Researcher: The target is Protein RibT: MLIRYKKSYEKIAMGLLSFVPSEKEIKVLLQTIRKYEEDEKWQLFLWKNGDDIIGVVGIHFKNDHEAEIEHISVNPSYRAQGVGRAIILALGTALGEDVRVVPSAAIKSYFENCFREEEKETKD

The starting antibody Fv, numbered sequentially along each chain, is: VH: QVQLQQSGAELSKPGASVKMSCKASGYTFIGYYMHWIKQRPGQGLEWIGYISPIIGLIEYNQNFKDKATLTADKSSSTAYMELSSLTSEDSAVYYCARDYKGLLYWGQGTTLTVSS VL: DIQLTQSPSSLAVSAGDNVTMSCKSSQSLLDSNDKKDMLAWYQQKPGQSPKLLIYWASNRESGVPDRFTGSGSGTDFTLTISRVQVEDLAIYYCHQFYDTPTFGGGTKLEIK

The predicted pose of the binder on its target:
Amino acid sequence: MLIRYKKSYEKIAMGLLSFVPSEKEIKVLLQTIRKYEEDEKWQLFLWKNGDDIIGVVGIHFKNDHEAEIEHISVNPSYRAQGVGRAIILALGTALGEDVRVVPSAAIKSYFENCFREEEKETKD
Amino acid sequence: QVQLQQSGAELSKPGASVKMSCKASGYTFIGYYMHWIKQRPGQGLEWIGYISPIIGLIEYNQNFKDKATLTADKSSSTAYMELSSLTSEDSAVYYCARDYKGLLYWGQGTTLTVSS
Amino acid sequence: DIQLTQSPSSLAVSAGDNVTMSCKSSQSLLDSNDKKDMLAWYQQKPGQSPKLLIYWASNRESGVPDRFTGSGSGTDFTLTISRVQVEDLAIYYCHQFYDTPTFGGGTKLEIK
């Protein structure tokens, strides 16, 4: 389920964000987390599974009707279990019909892969 | 100027429900979380929960998750709190507060009196 | 949850006195990356709602007189009021926003 980012989650959120290629440098990562903390148009959420926080998603409101996904990451141990897809669908549901959710250029491939059925399990 | 205008005082009977409102102006209502806080007479401040108007995320204090229901109406910039199964312990002033970077900016409060 | 313990619970002083009150947290509120403590102080005058005085432990909110001073870091925080005035009669609360919000029990200031 989606939950609000809080300062207490900073280390976990930074750890998850560090899997995003643009966020590998600690200086860039700190600037990113600060933007989510200080700019109301930039909002960071975590994905909670039981007591574990296994995902992170950051959105940028381009305007009142469009939210762009700027960052998304899932704990590698939970990959290939549909978590990324679940996060994106939960964002769409939560934002409702008035706000369109779109991927940024940087995450477009990830976004498209979340909704692509891989046929490797049906034919080898 | 940020303003939170809360609904008027309520007098209720035990076992009833009450719904109070908090109308926001002077900021982008949907961009910020709205908190609710309880203060019984002569007592301190007790956090009830918050709601995000834009994403509909809600977090409750464990003690209030079966007592309080938080909702928001984006079109009227109004947050609501409903309290159910009222008892004398629910008699208090209830505040809404806008969350700005974790800092709280408070409405004037709604006084609820529950008496038999 | 993070517990905040305020002391004293109440005090009475004469106008012109200096006053110090304490807020202690069950765990650190410091973000070492930003060197900011996620702690605020609020003033609640009789019959009014709480009003923000101090944020990040030591930063005065706009319009707050400079006789209000916040200090401390980590787990131990102090609000000092220099030359207390009659209008400072209030209950003062600390508040943490490091995690799920919690408040201290308050310190009631009376002016004799």

Modeller: Nothing here is measured in a lab; every structure and outcome is a computed prediction.

Researcher: Heavy Tyr50 in CDR-H2 rests against target Arg4. Light Asp34 in CDR-L1 forms a salt bridge with target Arg34, near the like-charged Glu37. Would heavy Tyr50Ser/light Asp34Ser outcompete the starting design?

Modeller: No, it is predicted to lose, and no reliable pose emerges. Serine offers neither a broad ring nor a charge, so both target arginines may lose a partner, though I cannot separate the two changes.

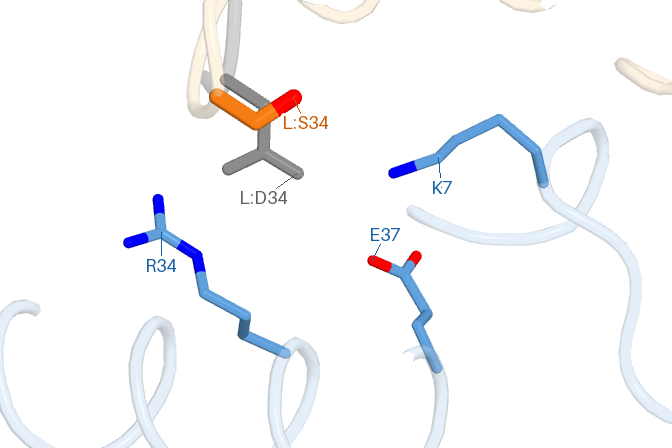
Light Asp34Ser beside target Lys7, Arg34 and Glu37, with the old side chain gray, the new one orange and target residues blue. Each close-up shows one of several predicted models, with close polar atoms joined by dashes; some don't hold up in repeat predictions, and the text doesn't count them.

Researcher: Heavy Tyr33 in CDR-H1 also lies against target Arg4. How does heavy Tyr33Arg affect the bound state?

Modeller: It is predicted to destabilise it. Arg33 gains a salt bridge to target Glu40 but sits near the positive Arg4. The pose shifts, adding other contacts with Glu40 while heavy Tyr50 leaves target Arg4 and heavy Ile55 leaves target Phe45 and Ala94. Repulsion and lost packing probably outweigh the gains.

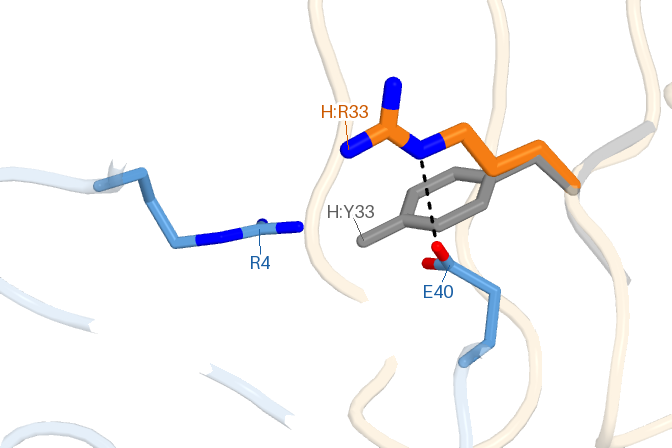
Heavy Tyr33Arg with target Arg4 and Glu40, the old binder laid onto the new pose.

Researcher: Does heavy Tyr33Phe, at that same contact with target Arg4, hurt binding?

Modeller: Yes, predicted binding falls sharply, with no trustworthy pose. Only a hydroxyl is removed, and the contacts do not explain so large an effect.

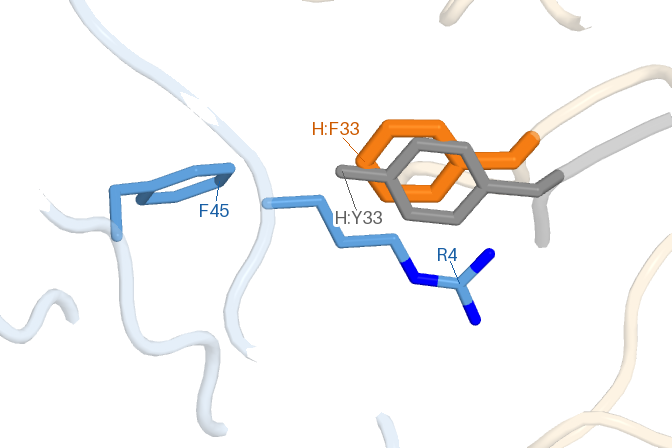
Heavy Tyr33Phe with target Arg4 and Phe45.

Researcher: And with heavy Tyr33Met replacing the ring beside target Arg4, does binding go down?

Modeller: Yes, it is expected to drop a long way, again without a dependable pose. Flexible methionine may be a poor substitute for a flat face against arginine, though that cannot explain the phenylalanine result.

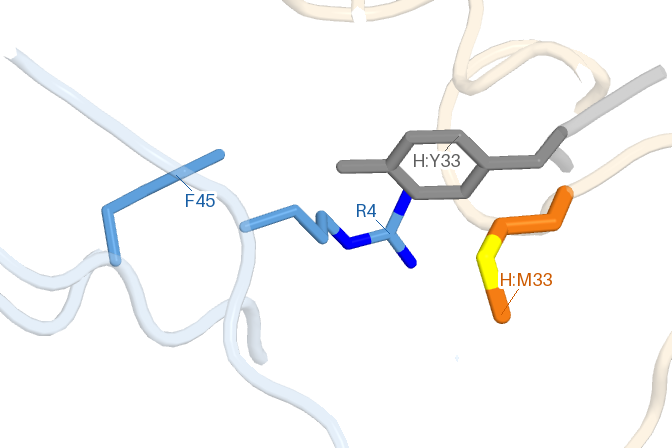
Heavy Tyr33Met with target Arg4 and Phe45.

Researcher: Next door, heavy Tyr32 touches target Glu40 and hydrogen-bonds to it. Is heavy Tyr32Leu a gain or a loss?

Modeller: A predicted gain, and it becomes the running best. Leu32 has no lasting target contact, but heavy Arg98 now forms a salt bridge with target Glu40. Heavy Leu57 reaches target Arg4, and heavy Ile55 trades target Ala94 for Gln43. Removing the ring may let its neighbours settle better.

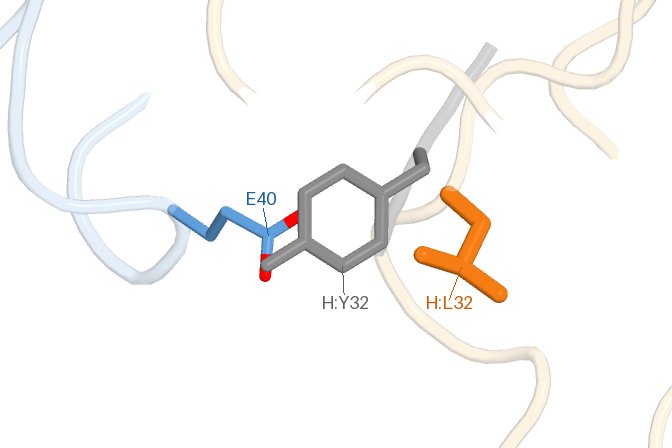
Heavy Tyr32Leu with target Glu40.

Researcher: Light Tyr98 in CDR-L3 lies along target Lys7 and Ser8, bonding backbone to backbone, and heavy Tyr33 still meets target Arg4. Would heavy Tyr33Phe/light Tyr98Phe outcompete the running best?

Modeller: Plausibly not; they are predicted to be evenly matched, so neither change is kept. Both rings retain their packing, and the backbone bond to target Ser8 survives. Heavy Phe33 is tolerated here, so its earlier effect apparently depends on the surrounding sequence.

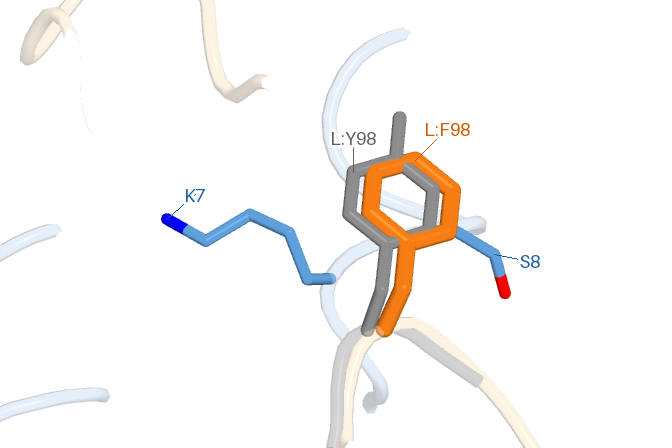
Light Tyr98Phe with target Lys7 and Ser8.

Researcher: In CDR-H1, heavy Ile30 touches target Asp64, while heavy Gly31 only grazes target Glu40 and Gln43. What does heavy Ile30Val/Gly31Leu do to the bound state?

Modeller: The prediction is stabilisation, and both changes enter the running best. Val30 has no stable contact, but Leu31 nestles against target Glu40 and Phe61, with a backbone hydrogen bond to Gln43. Heavy Leu32 now touches target Glu40 and heavy Ile55 regains target Ala94, although the heavy Arg98 salt bridge goes. Extra nonpolar packing may be responsible, but this pair alone cannot assign credit.

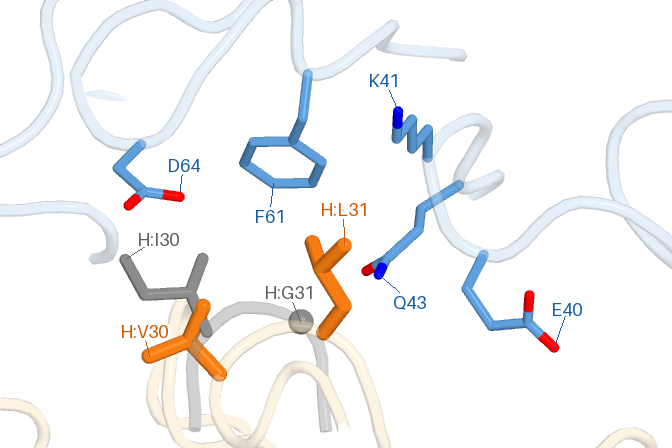
Heavy Ile30Val/Gly31Leu with target Glu40, Lys41, Gln43, Phe61 and Asp64.

Researcher: Light Asp31 in CDR-L1 pairs with target Lys7 and Arg34, near the acidic Glu10 and Glu37. Light Tyr98 covers target Lys7 and Ser8. Does light Asp31Trp/Tyr98Thr hurt binding?

Modeller: Yes, severely in the prediction, which yields no credible pose. A bulky neutral ring replaces a charge and a small side chain replaces a ring; either could disrupt the hold on target Lys7.

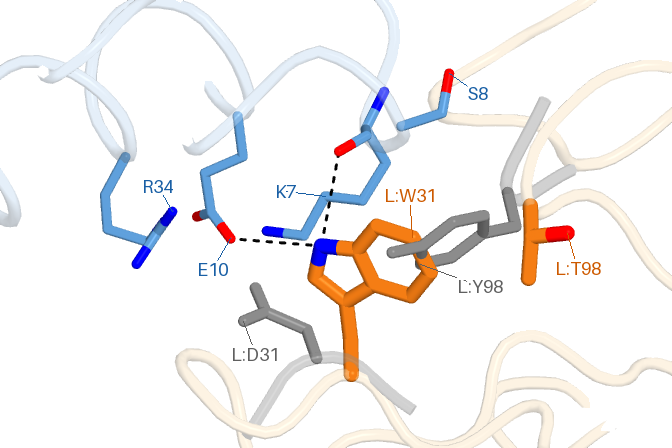
Light Asp31Trp/Tyr98Thr with target Lys7, Ser8, Glu10 and Arg34.

Researcher: Heavy Glu59 in CDR-H2 makes a salt bridge with target Lys6. Does binding fall after heavy Glu59Tyr?

Modeller: Yes, computed binding falls steeply, and the pose becomes uncertain. The lysine probably needs a negative partner here, which tyrosine cannot supply.

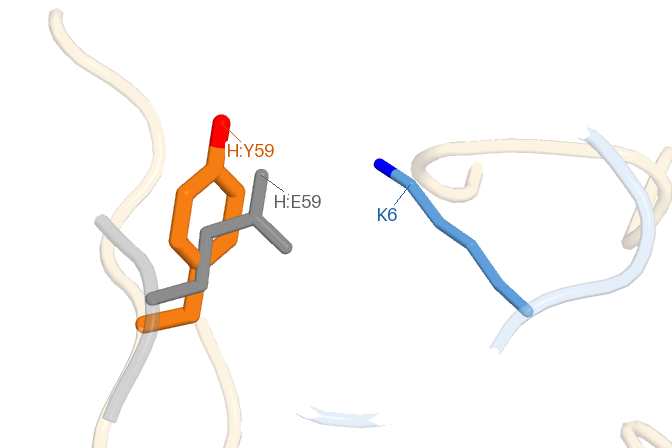
Heavy Glu59Tyr with target Lys6.

Researcher: Heavy Tyr100 in CDR-H3 just brushes target Glu40, and light Tyr98 lines target Lys7 and Ser8. Is heavy Tyr100Pro/light Tyr98Asp a gain or a loss?

Modeller: A large predicted loss, with no convincing pose. Proline could distort the heavy loop, while aspartate gives up the light chain's aromatic packing. Either or both could be responsible.

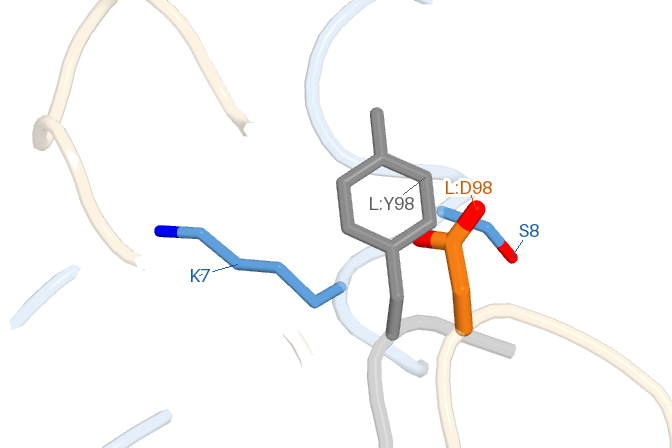
Light Tyr98Asp with target Lys7 and Ser8.

Researcher: Light Asp34 now bridges to target Lys7 and Arg34, still near Glu37. Would light Asp34Glu outcompete the running best?

Modeller: Plausibly not; the predictions are about level, so aspartate stays. Glu34 keeps the packing and salt bridge with target Arg34, but is no longer close to Lys7 or Glu37. Losing an attraction and a repulsion may cancel out.

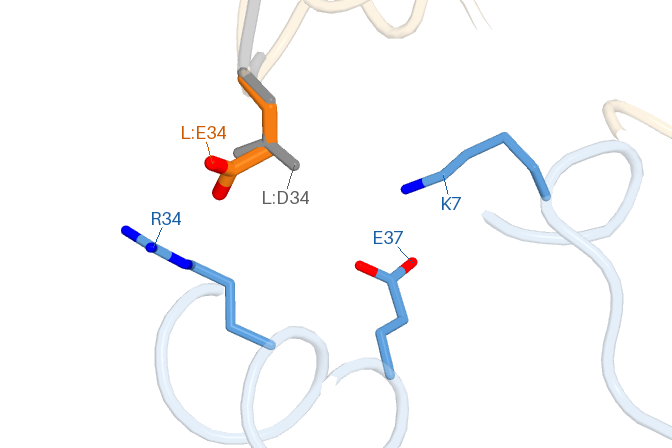
Light Asp34Glu with target Lys7, Arg34 and Glu37.

Researcher: Light Asp99 in CDR-L3 has a salt bridge to target Lys6, and touches and hydrogen-bonds to Ser8. How does light Asp99Glu affect the bound state?

Modeller: It is predicted to be greatly destabilised, with no well-defined pose. The charge is unchanged, so length is the likely cause: one more carbon may keep the acid from serving both target residues.

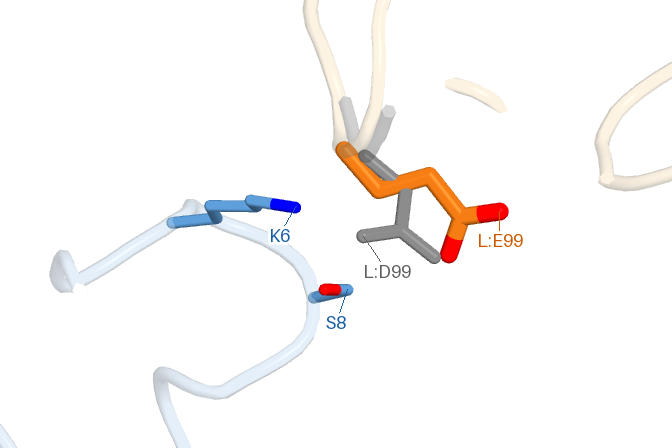
Light Asp99Glu with target Lys6 and Ser8, the variant laid onto the earlier design's pose.

Researcher: Heavy Glu59 pairs with target Lys6, and light Asp31 with target Lys7 and Arg34. Does heavy Glu59Gln/light Asp31Asn hurt binding?

Modeller: Yes, the predicted harm is large. Gln59 hardly reaches target Lys6. Asn31 still touches target Lys7 and gains a hydrogen bond to Glu10, but the salt bridges at both positions vanish. Amides keep roughly the same shape, so charge probably matters, though each position's share is unknown.

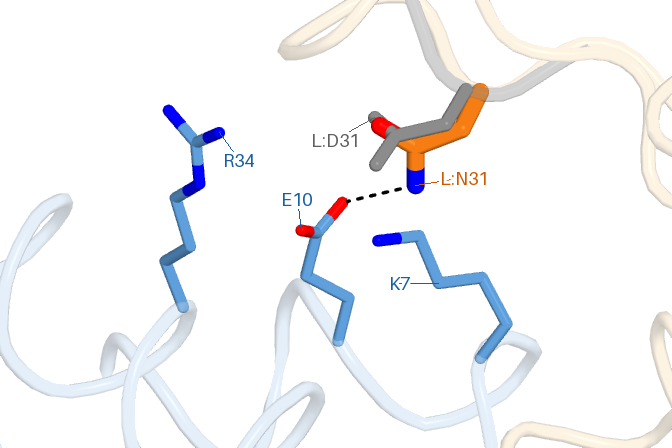
Light Asp31Asn with target Lys7, Glu10 and Arg34.

Researcher: Heavy Leu31 sits against target Glu40 and Phe61, its backbone bonded to Gln43. Does binding go down with heavy Leu31Gly?

Modeller: Yes, it is expected to go down. Glycine only skims target Glu40 and Gln43, and heavy Leu32 and Ile55 lose target Glu40 and Ala94 respectively. Heavy Val30 reaches target Phe61 and the heavy Arg98 salt bridge returns, evidently without compensating. This isolates Leu31 as a contributor, probably through its packing, and it stays.

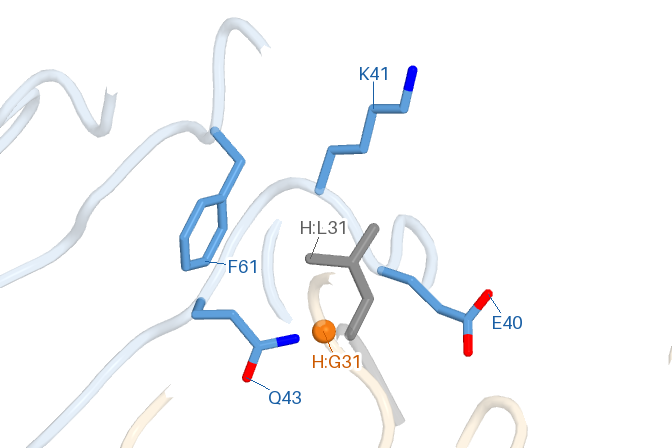
Heavy Leu31Gly with target Glu40, Lys41, Gln43 and Phe61.

Researcher: Heavy Val30 has no persistent target contact. Is heavy Val30Lys a gain or a loss?

Modeller: A gain by the prediction, making a new running best. Lys30 forms a salt bridge with target Asp64. A long, positive side chain seems to suit this acidic loop residue better than a short hydrophobic one.

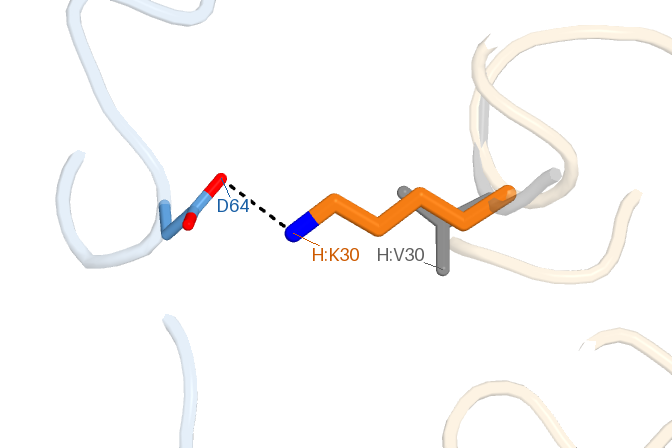
Heavy Val30Lys with target Asp64.

Researcher: Light Tyr98 still lies on target Lys7 and Ser8, with a backbone bond to Ser8. Would light Tyr98Phe alone outcompete the running best?

Modeller: Plausibly not; the two are computed to be on a par, and tyrosine remains. Phe98 keeps those contacts and adds a backbone bond to target Lys7, suggesting the hydroxyl is dispensable.

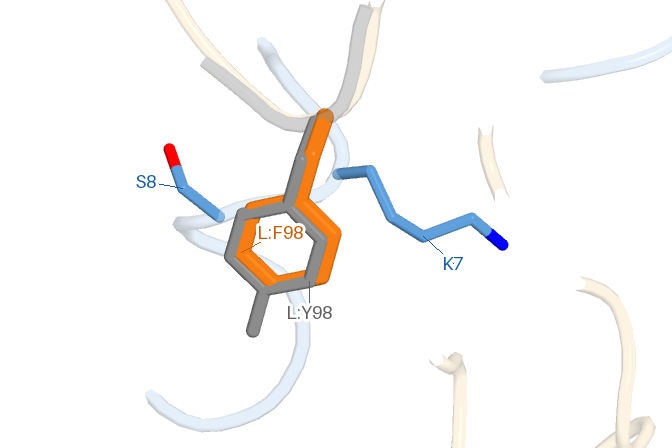
Light Tyr98Phe with target Lys7 and Ser8.

Researcher: Light Asn33 in CDR-L1 hydrogen-bonds to target Glu10 and touches Leu30. What does light Asn33Tyr do to the bound state?

Modeller: Its predicted stability is essentially unaltered, so asparagine stays. The ring spreads over target Glu10, Met14 and Leu30, but the hydrogen bond goes, as does the bridge from light Asp34 to target Lys7. Added packing may simply offset those losses.

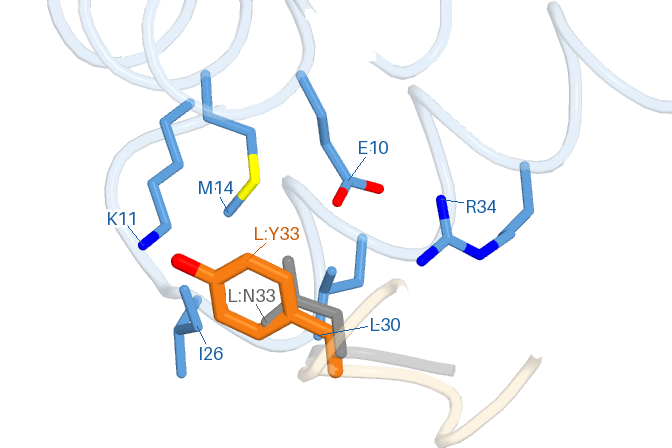
Light Asn33Tyr with target Glu10, Lys11, Met14, Ile26, Leu30 and Arg34.

Researcher: Which design is best overall?

Modeller: The one carrying heavy Ile30Lys/Gly31Leu/Tyr32Leu, which has a confidently modelled interface and is predicted to bind far better than the start: VH: QVQLQQSGAELSKPGASVKMSCKASGYTFKLLYMHWIKQRPGQGLEWIGYISPIIGLIEYNQNFKDKATLTADKSSSTAYMELSSLTSEDSAVYYCARDYKGLLYWGQGTTLTVSS VL: DIQLTQSPSSLAVSAGDNVTMSCKSSQSLLDSNDKKDMLAWYQQKPGQSPKLLIYWASNRESGVPDRFTGSGSGTDFTLTISRVQVEDLAIYYCHQFYDTPTFGGGTKLEIK

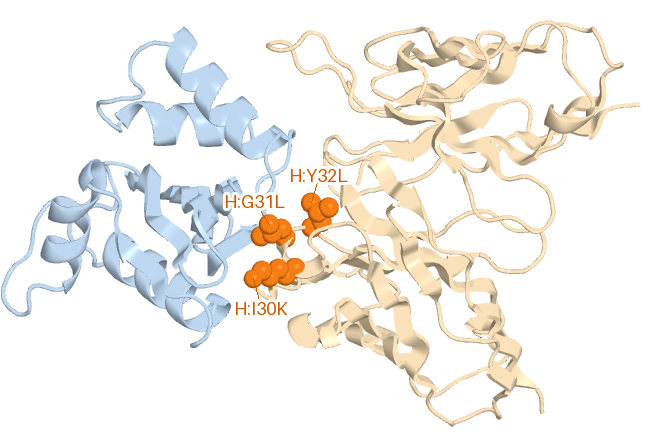
The final complex, with the target pale blue, the binder pale orange and side chains that differ from the start as orange spheres.

Researcher: What does this target want from a binder?

Modeller: The predictions favor acids facing its basic patch: heavy Glu59 and the short light Asp99 at target Lys6, and light Asp31 and Asp34 at target Lys7 and Arg34, with glutamate tolerated at light 34. They favor tyrosines at heavy 33 and 50 against target Arg4, and tyrosine or phenylalanine at light 98. Heavy Asp99 also pairs with target Arg4, and heavy Ile54, Ile55 and Leu57 cover a hydrophobic surface including target Leu2, Phe45 and Phe61, though none was varied.

In CDR-H1, they favor lysine at heavy 30 for target Asp64, leucine at 31 against target Glu40 and Phe61, and leucine over tyrosine at 32. They argue against neutralising the acids, lengthening light Asp99, placing positive charge beside target Arg4, or replacing the contacting rings with non-aromatic side chains.